# Edits to a minibinder against an N-terminal asparagine amidase

The target was a protein from *Lepeophtheirus salmonis* annotated as an N-terminal asparagine amidase, possibly a single domain of it.

Target sequence: MVLLVNGTLIESVTDPEDLLRSYSRFRDHVQDFLSQKEHKVVECDGCIFVSQNEFAVTRNSTYEKHKIRYLGSDYATTCVIFVAFSDEKIGLAHLDSGDTSALRSLINKIGSSSLTIDIVGGFLDTRDTSKQILCTILNGLIQFPESFHLRTPCFGEFNTLIKKGIPWPKVYGVAIDIQSREIFPANFIFAGPGKF

Starting binder, 91 residues: GFYWEPWLKNPQDPASRREMVAAIRRVLAALLRGSGVDVDELVRQLLERQGPIPKAPEVRVILDFDKDDDGRVERALLRIVPADAPDEDDQ

Modelled complex:
């Protein structure tokens, strides 16, 4: 069940862009999010990078126990970076399809009845690939028994540039500081062979 | 603790298996930075303990990891199960 900032229930989503148009607060919030300068995130500072078709869940205390400061992902063109916060845990998934099974597993591993959601990625591609992925995610959340508060719907038009009449994705990284629980645009710096 | 779960299509394909091993190594290297643990040896031991990869079109690779307050590894569990396998609470 997806709850908006004012507690309005969303019963279905057929076009994610209609959701953005219906609630002007989302546009302002996303623009504030995107106005931040990209933070440099260096691998040696303790970062778990979540690749396509992966998810990770960590507790707030992971920084102190595991020397991991950041959880993040990048390279979302038609894919979607899905972030969920409970009071104690942070989960991040990089989703490339309309299969909600990985999403269900992520939410189960967090294990909270109430979650705050940030969605980053997907552009207005000509094949509607991102639209289909986003609809599946959002309608999946509606069918799930938990309560979801959609905070940052940074998708679609916000990630689309028009170059000579052709839609082109804005490509940028996203990271979460595990201690502060802030989410921000990020520039990931890798030292070694694991760059993707 | 820390929990990580990639979903991997065509797990019997050699390229997919190499990607899986590289991803496991990447995450364990980050978790064990500065600990002196031989990450390559740990990955080999965890995969050997898991045994054969299931013959399914897609699998979940599950890493469940924790350290104690002294920074020693308390739990490092690797499981590879069919993507449609139910979640388990068993130890």
């Amino acid at each position: 069940m997806v709850l908006l900032v004012n507690g309005t229930l969303i019963e279905s989503v057929t076009d994610p862009e209609d959701l953005l148009r219906s609630y002007s607060r989302f546009r302002d919030h996303v623009q504030d999010f995107l106005s931040q300068k990209e933070h440099k995130v260096v691998e040696c500072d303790g970062c778990i990078f979540v690749s396509q078709n992966e998810f990770a869940v960590t507790r707030n205390s992971t920084y102190e126990k595991h020397k991991i400061r950041y959880l993040g992902s990048d390279y979302a063109t038609t894919c979607v970076i899905f972030v969920a916060f409970s009071d104690e845990k942070i989960g991040l998934a990089h989703l490339d399809s309309g299969d909600t099974s990985a999403l269900r597993s992520l939410i189960n591993k967090i294990g909270s009845s109430s979650l705050t959601i940030d969605i980053v990625g997907g552009f207005l591609d000509t094949r509607d690939t991102s639209k289909q992925i986003l609809c599946t995610i959002l309608n999946g959340l509606i069918q799930f028994p938990e309560s979801f508060h959609l905070r940052t719907p940074c998708f679609g038009e916000f990630n689309t540039l028009i170059k000579k009449g052709i839609p082109w994705p804005k490509v940028y990284g996203v990271a979460i500081d595990i201690q502060s629980r802030e989410i921000f645009p990020a520039n990931f710096i890798f030292a070694g062979p694991g760059k993707f | 603790g820390f929990y990580w779960e990639p979903w991997l299509k065509n797990p019997q394909d050699p390229a997919s298996r190499r990607e899986m091993v590289a991803a496991i190594r990447r995450v364990l290297a980050a978790l064990l930075r500065g600990s002196g643990v031989d990450v390559d040896e740990l990955v080999r031991q965890l995969l050997e303990r898991q045994g054969p990869i299931p013959k399914a079109p897609e699998v979940r690779v599950i890493l469940d990891f924790d350290k104690d307050d002294d920074g020693r590894v308390e739990r490092a569990l690797l499981r590879i199960v069919p993507a449609d396998a139910p979640d388990e609470d068993d130890q």

The site centred on the target strand from Asn53 to Arg59, together with Ile48 and Phe49 on another strand. Around these lay helical residues, including Ser101, Ala102 and Lys109, and loops carrying His66 and Phe196. The binder's first strand paired with the central target strand through backbone hydrogen bonds, and its first helix and second strand also reached the site.

All structures and binding effects described here were predicted by computation, and none was measured. Each step made one edit to the template, meaning the best design up to that point.

## Step 1: p.Pro6Arg

Replacing Pro6 with arginine in the binder's first strand gave a much better predicted binder, which became the template. Proline had rested against target Glu54, and arginine kept that contact while adding a salt bridge. Binder Lys9 also gained a salt bridge to target Asp96, while binder Trp7 left target Ser101 and binder Lys67 left target His66.

The new charge pairs may have helped. So may the removal of proline, which lacks a backbone amide hydrogen and fits poorly in most strands.

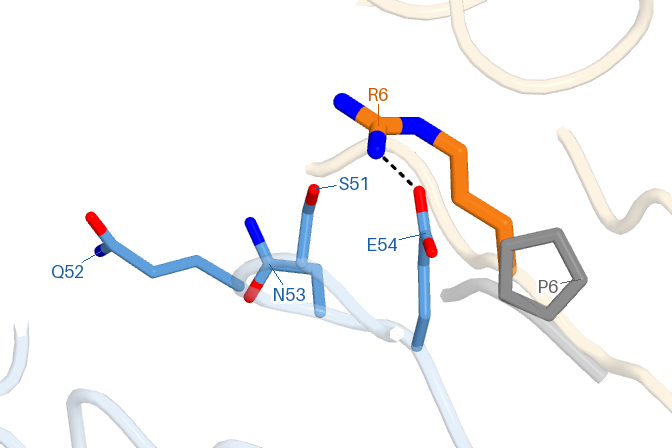
The p.Pro6Arg edit, with the old side chain in gray, the new one in orange, and target Ser51, Gln52, Asn53 and Glu54 in blue. Here and below, any dashes link polar atoms that lie close in one sampled model; the text counts only contacts that most of the models share.

## Step 2: p.Trp4Glu

Glutamate in place of Trp4, also in the first strand, made a much poorer predicted binder and was discarded. Tryptophan had lain against target Glu54 and hydrogen-bonded to it, whereas the variant could not be placed reliably on the target. Losing the broad indole ring probably removed important packing, and setting one carboxylate beside another may have added repulsion.

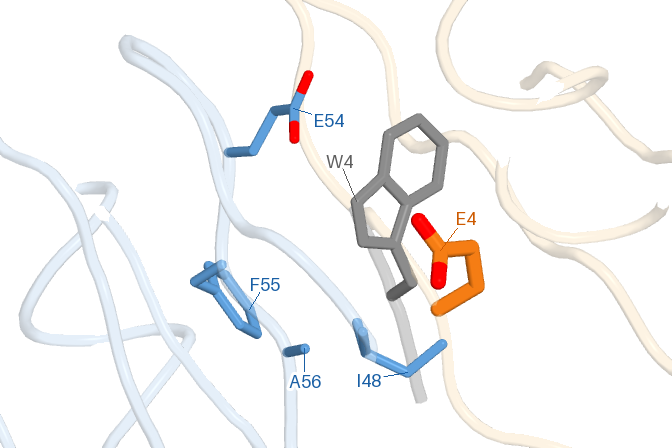
The p.Trp4Glu variant laid onto the template's pose, with target Ile48, Glu54, Phe55 and Ala56.

## Step 3: p.Arg26Gln

Changing Arg26 to glutamine in the binder's first helix produced a comparable predicted binder, so the template stood. Arginine had formed a salt bridge with target Glu54, hydrogen-bonded to target Ser51 and the Phe49 backbone, and touched target Phe196. The shorter, neutral glutamine simply leaned on Phe49. Binder Phe2 exchanged target Ile48 and Thr58 for His66, and binder Leu31 also lost Ile48.

The arginine's polar network thus appeared dispensable, although the contacts did not explain why its loss cost so little.

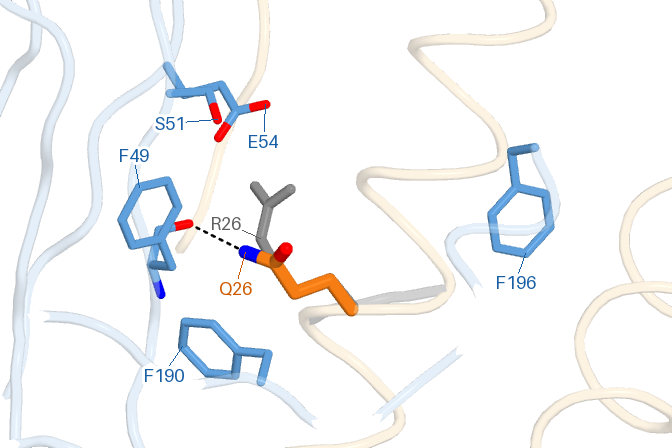
The p.Arg26Gln edit beside target Phe49, Ser51, Glu54, Phe190 and Phe196.

## Step 4: p.Phe2Glu

With Phe2 of its first strand changed to glutamate, the design was a far poorer predicted binder, and the edit was dropped. The phenyl ring had covered target Ile48, Ala56 and Thr58, and without it no dependable binding arrangement emerged. That largely nonpolar patch probably offered a carboxylate little in return for the water it would have to shed.

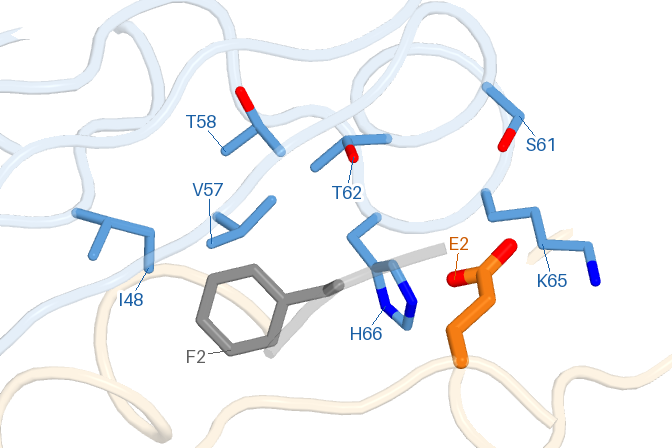
The p.Phe2Glu variant overlaid on the template's pose, with target residues including Ile48, Val57, Thr58 and His66.

## Step 5: p.Arg6Asn

Asparagine at binder position 6 gave about as good a predicted binder as arginine, which stayed in the template. It remained against target Glu54, with a hydrogen bond replacing the salt bridge. Binder Gly1, Trp7 and Arg33 gained contacts with target Arg59, Phe55 and Glu43 respectively, while binder Phe2 lost target Thr58 and binder Leu31 lost target His66.

Since a neutral residue served as well, the gain in step 1 probably owed more to replacing proline with a polar residue than to positive charge.

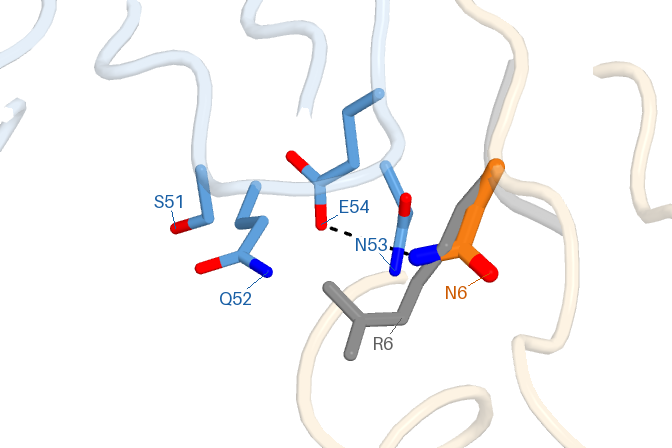
The p.Arg6Asn edit alongside target Ser51 through Glu54.

## Step 6: p.Glu58Val

A much better predicted binder came from replacing Glu58 with valine in the binder's second strand, and this became the template. Neither side chain held a steady contact with the target in this comparison, but the binder shifted its pose. Its Trp7 regained target Ser101, while its Gly1, Phe2 and Lys9 lost their respective contacts with target Thr62, Thr58 and Asp96.

These changes did not readily explain the gain. Valine's branched side chain suits strands and may have steadied the fold. Binder Glu58 had also been near target Asp99 in the starting design, so relief of charge repulsion was another possibility.

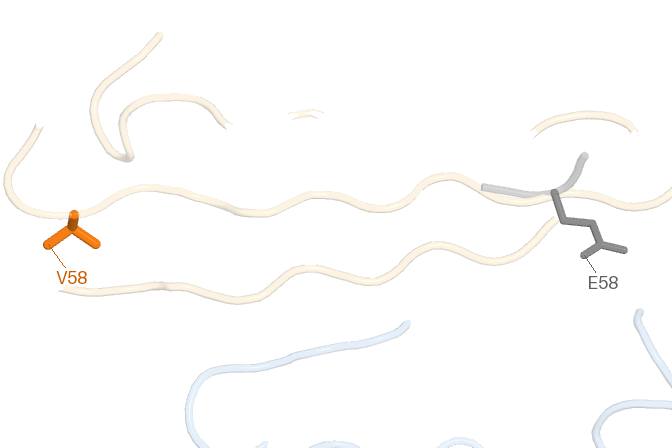
The p.Glu58Val edit, with the old binder laid onto the new pose and no target residue near enough to draw.

## Step 7: p.Arg25Asn

Swapping Arg25 for asparagine in the first helix made neither a better nor a poorer predicted binder, and the edit was not kept. Arginine had only grazed target Gly194 and Lys195, and asparagine made no lasting contact, suggesting that little depended on this side chain. Elsewhere, binder Phe65 met target His66.

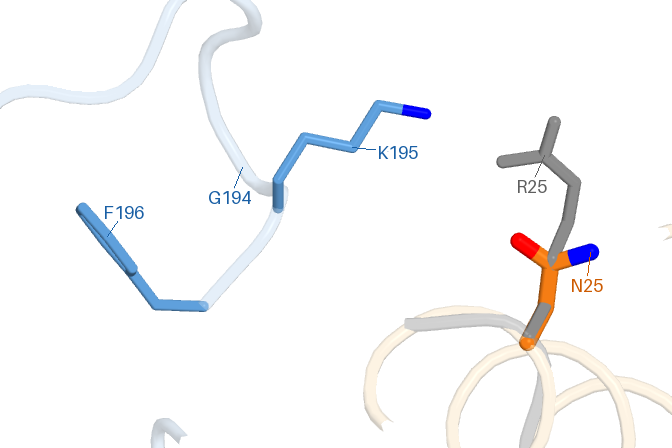
The p.Arg25Asn edit near target Gly194, Lys195 and Phe196.

## Step 8: p.Gly1Glu

Glutamate in place of the binder's N-terminal glycine yielded a similar predicted binder and left the template unchanged. Glycine had brushed target Val57, Thr58, Arg59 and Thr62. Glutamate made backbone hydrogen bonds to Thr58 and Thr62 and lay along Arg59 in a salt bridge. Binder Asp66 and Lys67 also engaged target Lys65, and binder Phe65 reached target His66.

The extra polar contacts may have brought little because water competes for such partners at a flexible chain end.

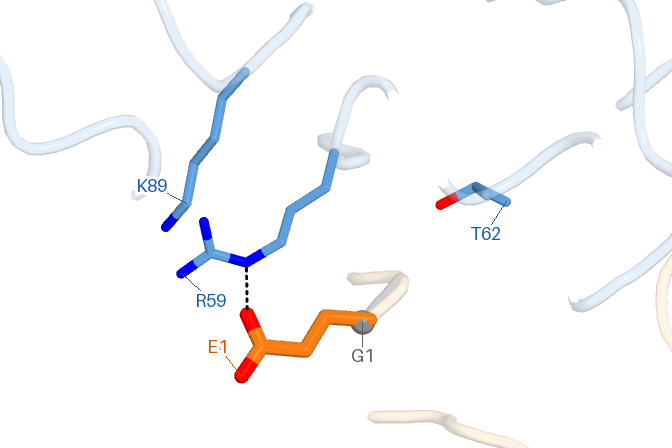
The p.Gly1Glu edit with target Arg59, Thr62 and Lys89.

## Step 9: p.Asp40Phe

Replacing Asp40 with phenylalanine in the binder's second helix gave an essentially equivalent predicted binder, which was set aside. Neither residue engaged the target consistently, so the ring apparently found no surface to cover.

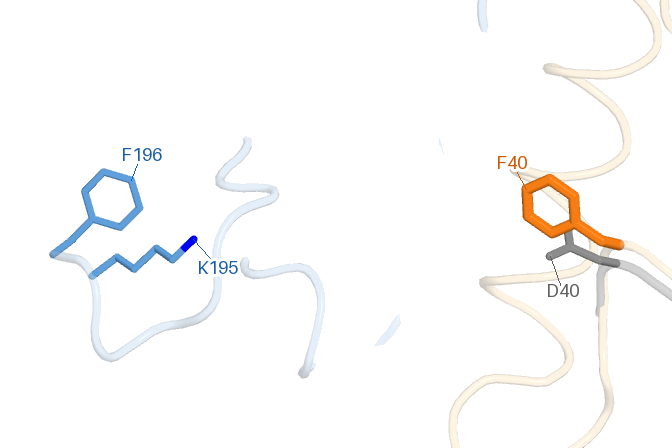
The p.Asp40Phe edit with target Lys195 and Phe196.

## Step 10: p.Asp40Glu

With glutamate at the same position, the design was again a comparable predicted binder, and Asp40 stayed. The edit preserved the charge and lengthened the side chain by a methylene group, but glutamate, like aspartate, found no stable partner on the target.

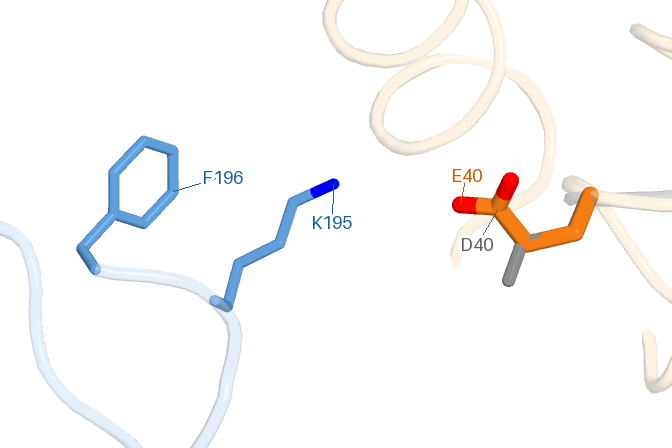
The p.Asp40Glu edit with target Lys195 and Phe196.

## Step 11: p.Trp4Lys

Lysine in place of Trp4 in the first strand made a much poorer predicted binder and was rejected. Where tryptophan had packed against and hydrogen-bonded to target Glu54, lysine formed a salt bridge and touched both Glu54 and Ala56. Binder Arg26 lost its bonds to target Glu54 and Phe49, while binder Leu31 and Phe65 gained target His66.

The disturbance of Arg26 was unlikely to be the whole cause, given step 3. Both charges had now fared badly at position 4, which pointed to the loss of the large, flat indole as the shared problem.

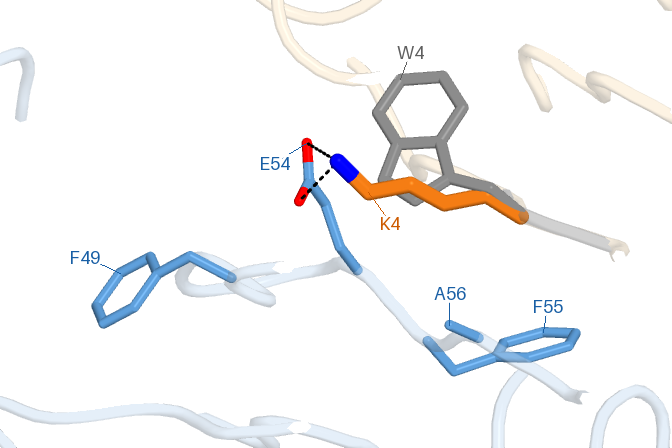
The p.Trp4Lys edit beside target Phe49, Glu54, Phe55 and Ala56.

## Step 12: p.Val21Ile

Enlarging Val21 to isoleucine in the first helix resulted in a predicted binder on a par with the template, and valine was retained. Neither side chain made a persistent target contact, so the added carbon probably contributed nothing to the interface.

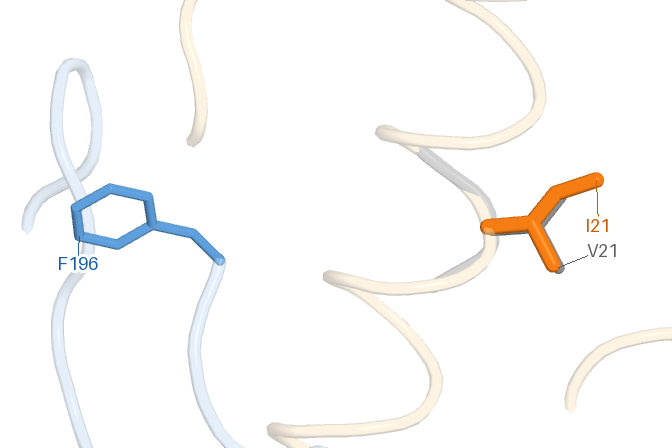
The p.Val21Ile edit with target Phe196.

## Step 13: p.Val27Met

Methionine for Val27, further along that helix, gave a similar predicted binder and was not carried forward. Valine had only just reached target Ile48, whereas the longer methionine settled against it, and binder Phe65 gained target His66. The cost of ordering a flexible side chain may have offset the added hydrophobic contact.

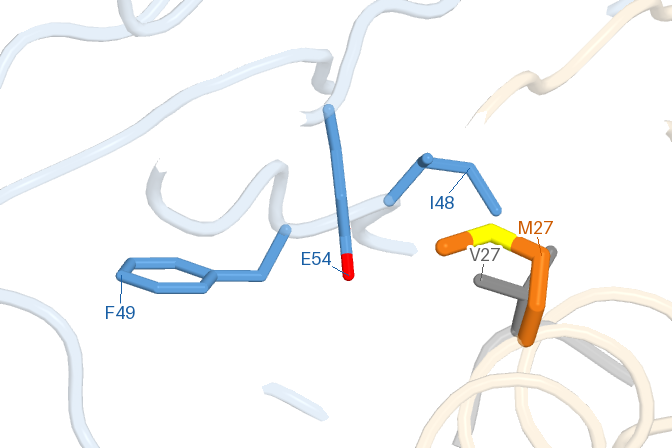
The p.Val27Met edit beside target Ile48, Phe49 and Glu54.

## Step 14: p.Val21Tyr

Tyrosine at binder position 21 made no better or poorer a predicted binder, so the template stood. Like valine, it had no regular contact with the target, suggesting that extra bulk could not bring this helix position into the interface.

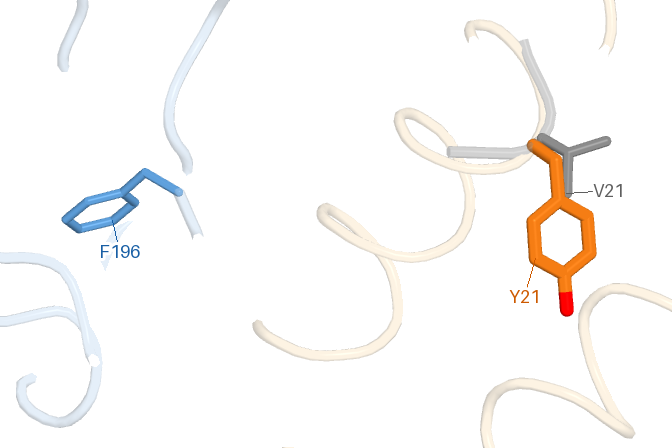
The p.Val21Tyr edit with target Phe196.

## Step 15: p.Tyr3Ala

Trimming Tyr3 to alanine in the first strand produced a far poorer predicted binder, which was discarded. Tyrosine had rested on target Phe55 and Lys109 while its backbone paired with target Val57. The variant's position on the target could not be predicted with confidence. Alanine can form the same backbone hydrogen bonds, so the missing ring, and perhaps alanine's weaker preference for strands, was the likely cause.

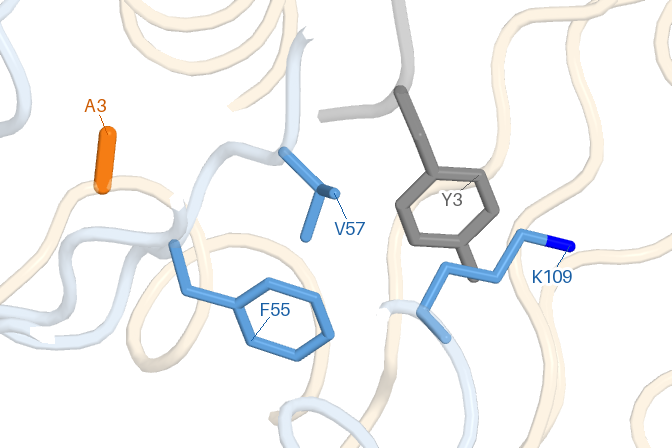
The p.Tyr3Ala variant laid onto the template's pose, with target Phe55, Val57 and Lys109.

## Step 16: p.Arg25Tyr

An about equal predicted binder resulted from changing Arg25 to tyrosine in the first helix, and the edit was not adopted. Arginine had skimmed target Gly194 and Lys195, while tyrosine skimmed only Lys195. As in step 7, binder Phe65 met target His66 without evident benefit, and position 25 appeared peripheral.

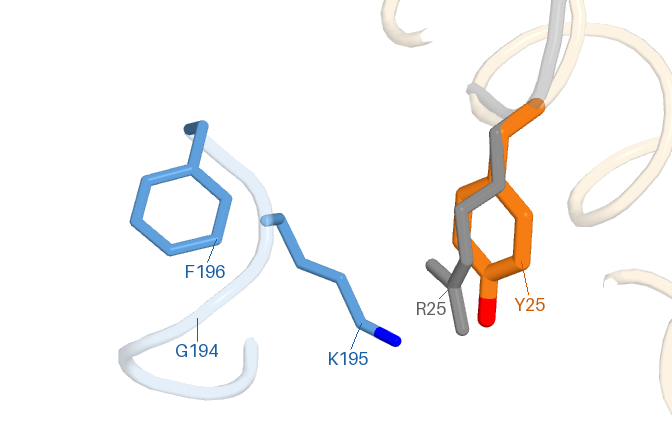
The p.Arg25Tyr edit near target Gly194, Lys195 and Phe196.

## Step 17: p.Asp40Tyr

Tyrosine in place of Asp40 in the second helix gave a comparable predicted binder, leaving the template as it was. Position 40 still made no sustained target contact. Binder Phe65 and Asp66 picked up target His66, and binder Lys67 made a backbone hydrogen bond to target Lys65, but this loop again seemed to offer little.

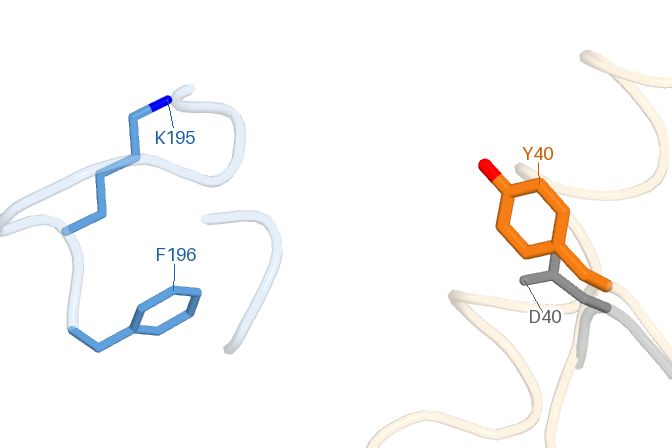
The p.Asp40Tyr edit with target Lys195 and Phe196.

## The resulting design: p.Pro6Arg and p.Glu58Val

The best design carried these two edits. It was a much better predicted binder than the starting design, and its interface was modelled with confidence.

Final sequence: GFYWERWLKNPQDPASRREMVAAIRRVLAALLRGSGVDVDELVRQLLERQGPIPKAPVVRVILDFDKDDDGRVERALLRIVPADAPDEDDQ

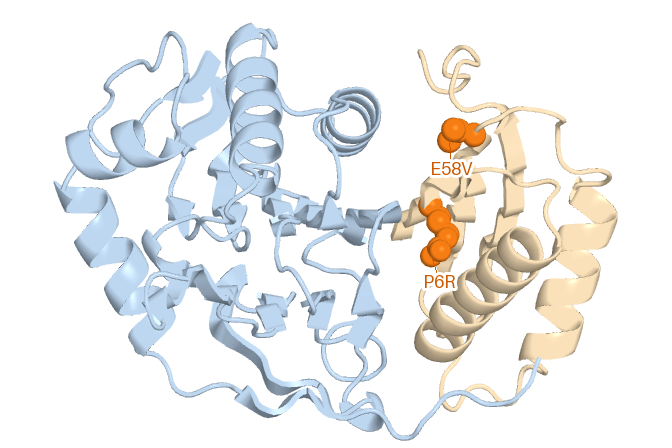
The whole final complex, with the target in pale blue, the binder in pale orange, and the edited side chains Arg6 and Val58 as orange spheres.

## What the target wanted from a binder

The predictions favored a binder strand spanning positions 2 to 7, with the backbones of Tyr3, Glu5 and Trp7 paired to target Val57, Phe55 and Asn53 respectively. Aromatic side chains appeared to carry this interface: binder Phe2 on target Ile48 and Ala56, binder Tyr3 on target Phe55 and Lys109, and binder Trp4 on target Glu54. Binder Trp7 covered target Ser101 and Ala102, but its importance was not tested.

At binder position 6, the predictions favored a polar residue able to meet target Glu54, with arginine and asparagine serving about equally. At position 58, valine was strongly preferred to glutamate, probably for indirect reasons. Binder positions 1, 21, 25, 26, 27 and 40 tolerated the edits tried, and added contacts around the rim brought no clear gain in predicted binding.

The features to avoid were a charged residue in place of binder Trp4, even one forming a salt bridge, an acid in place of Phe2, removal of the Tyr3 ring, and proline at position 6 of the pairing strand.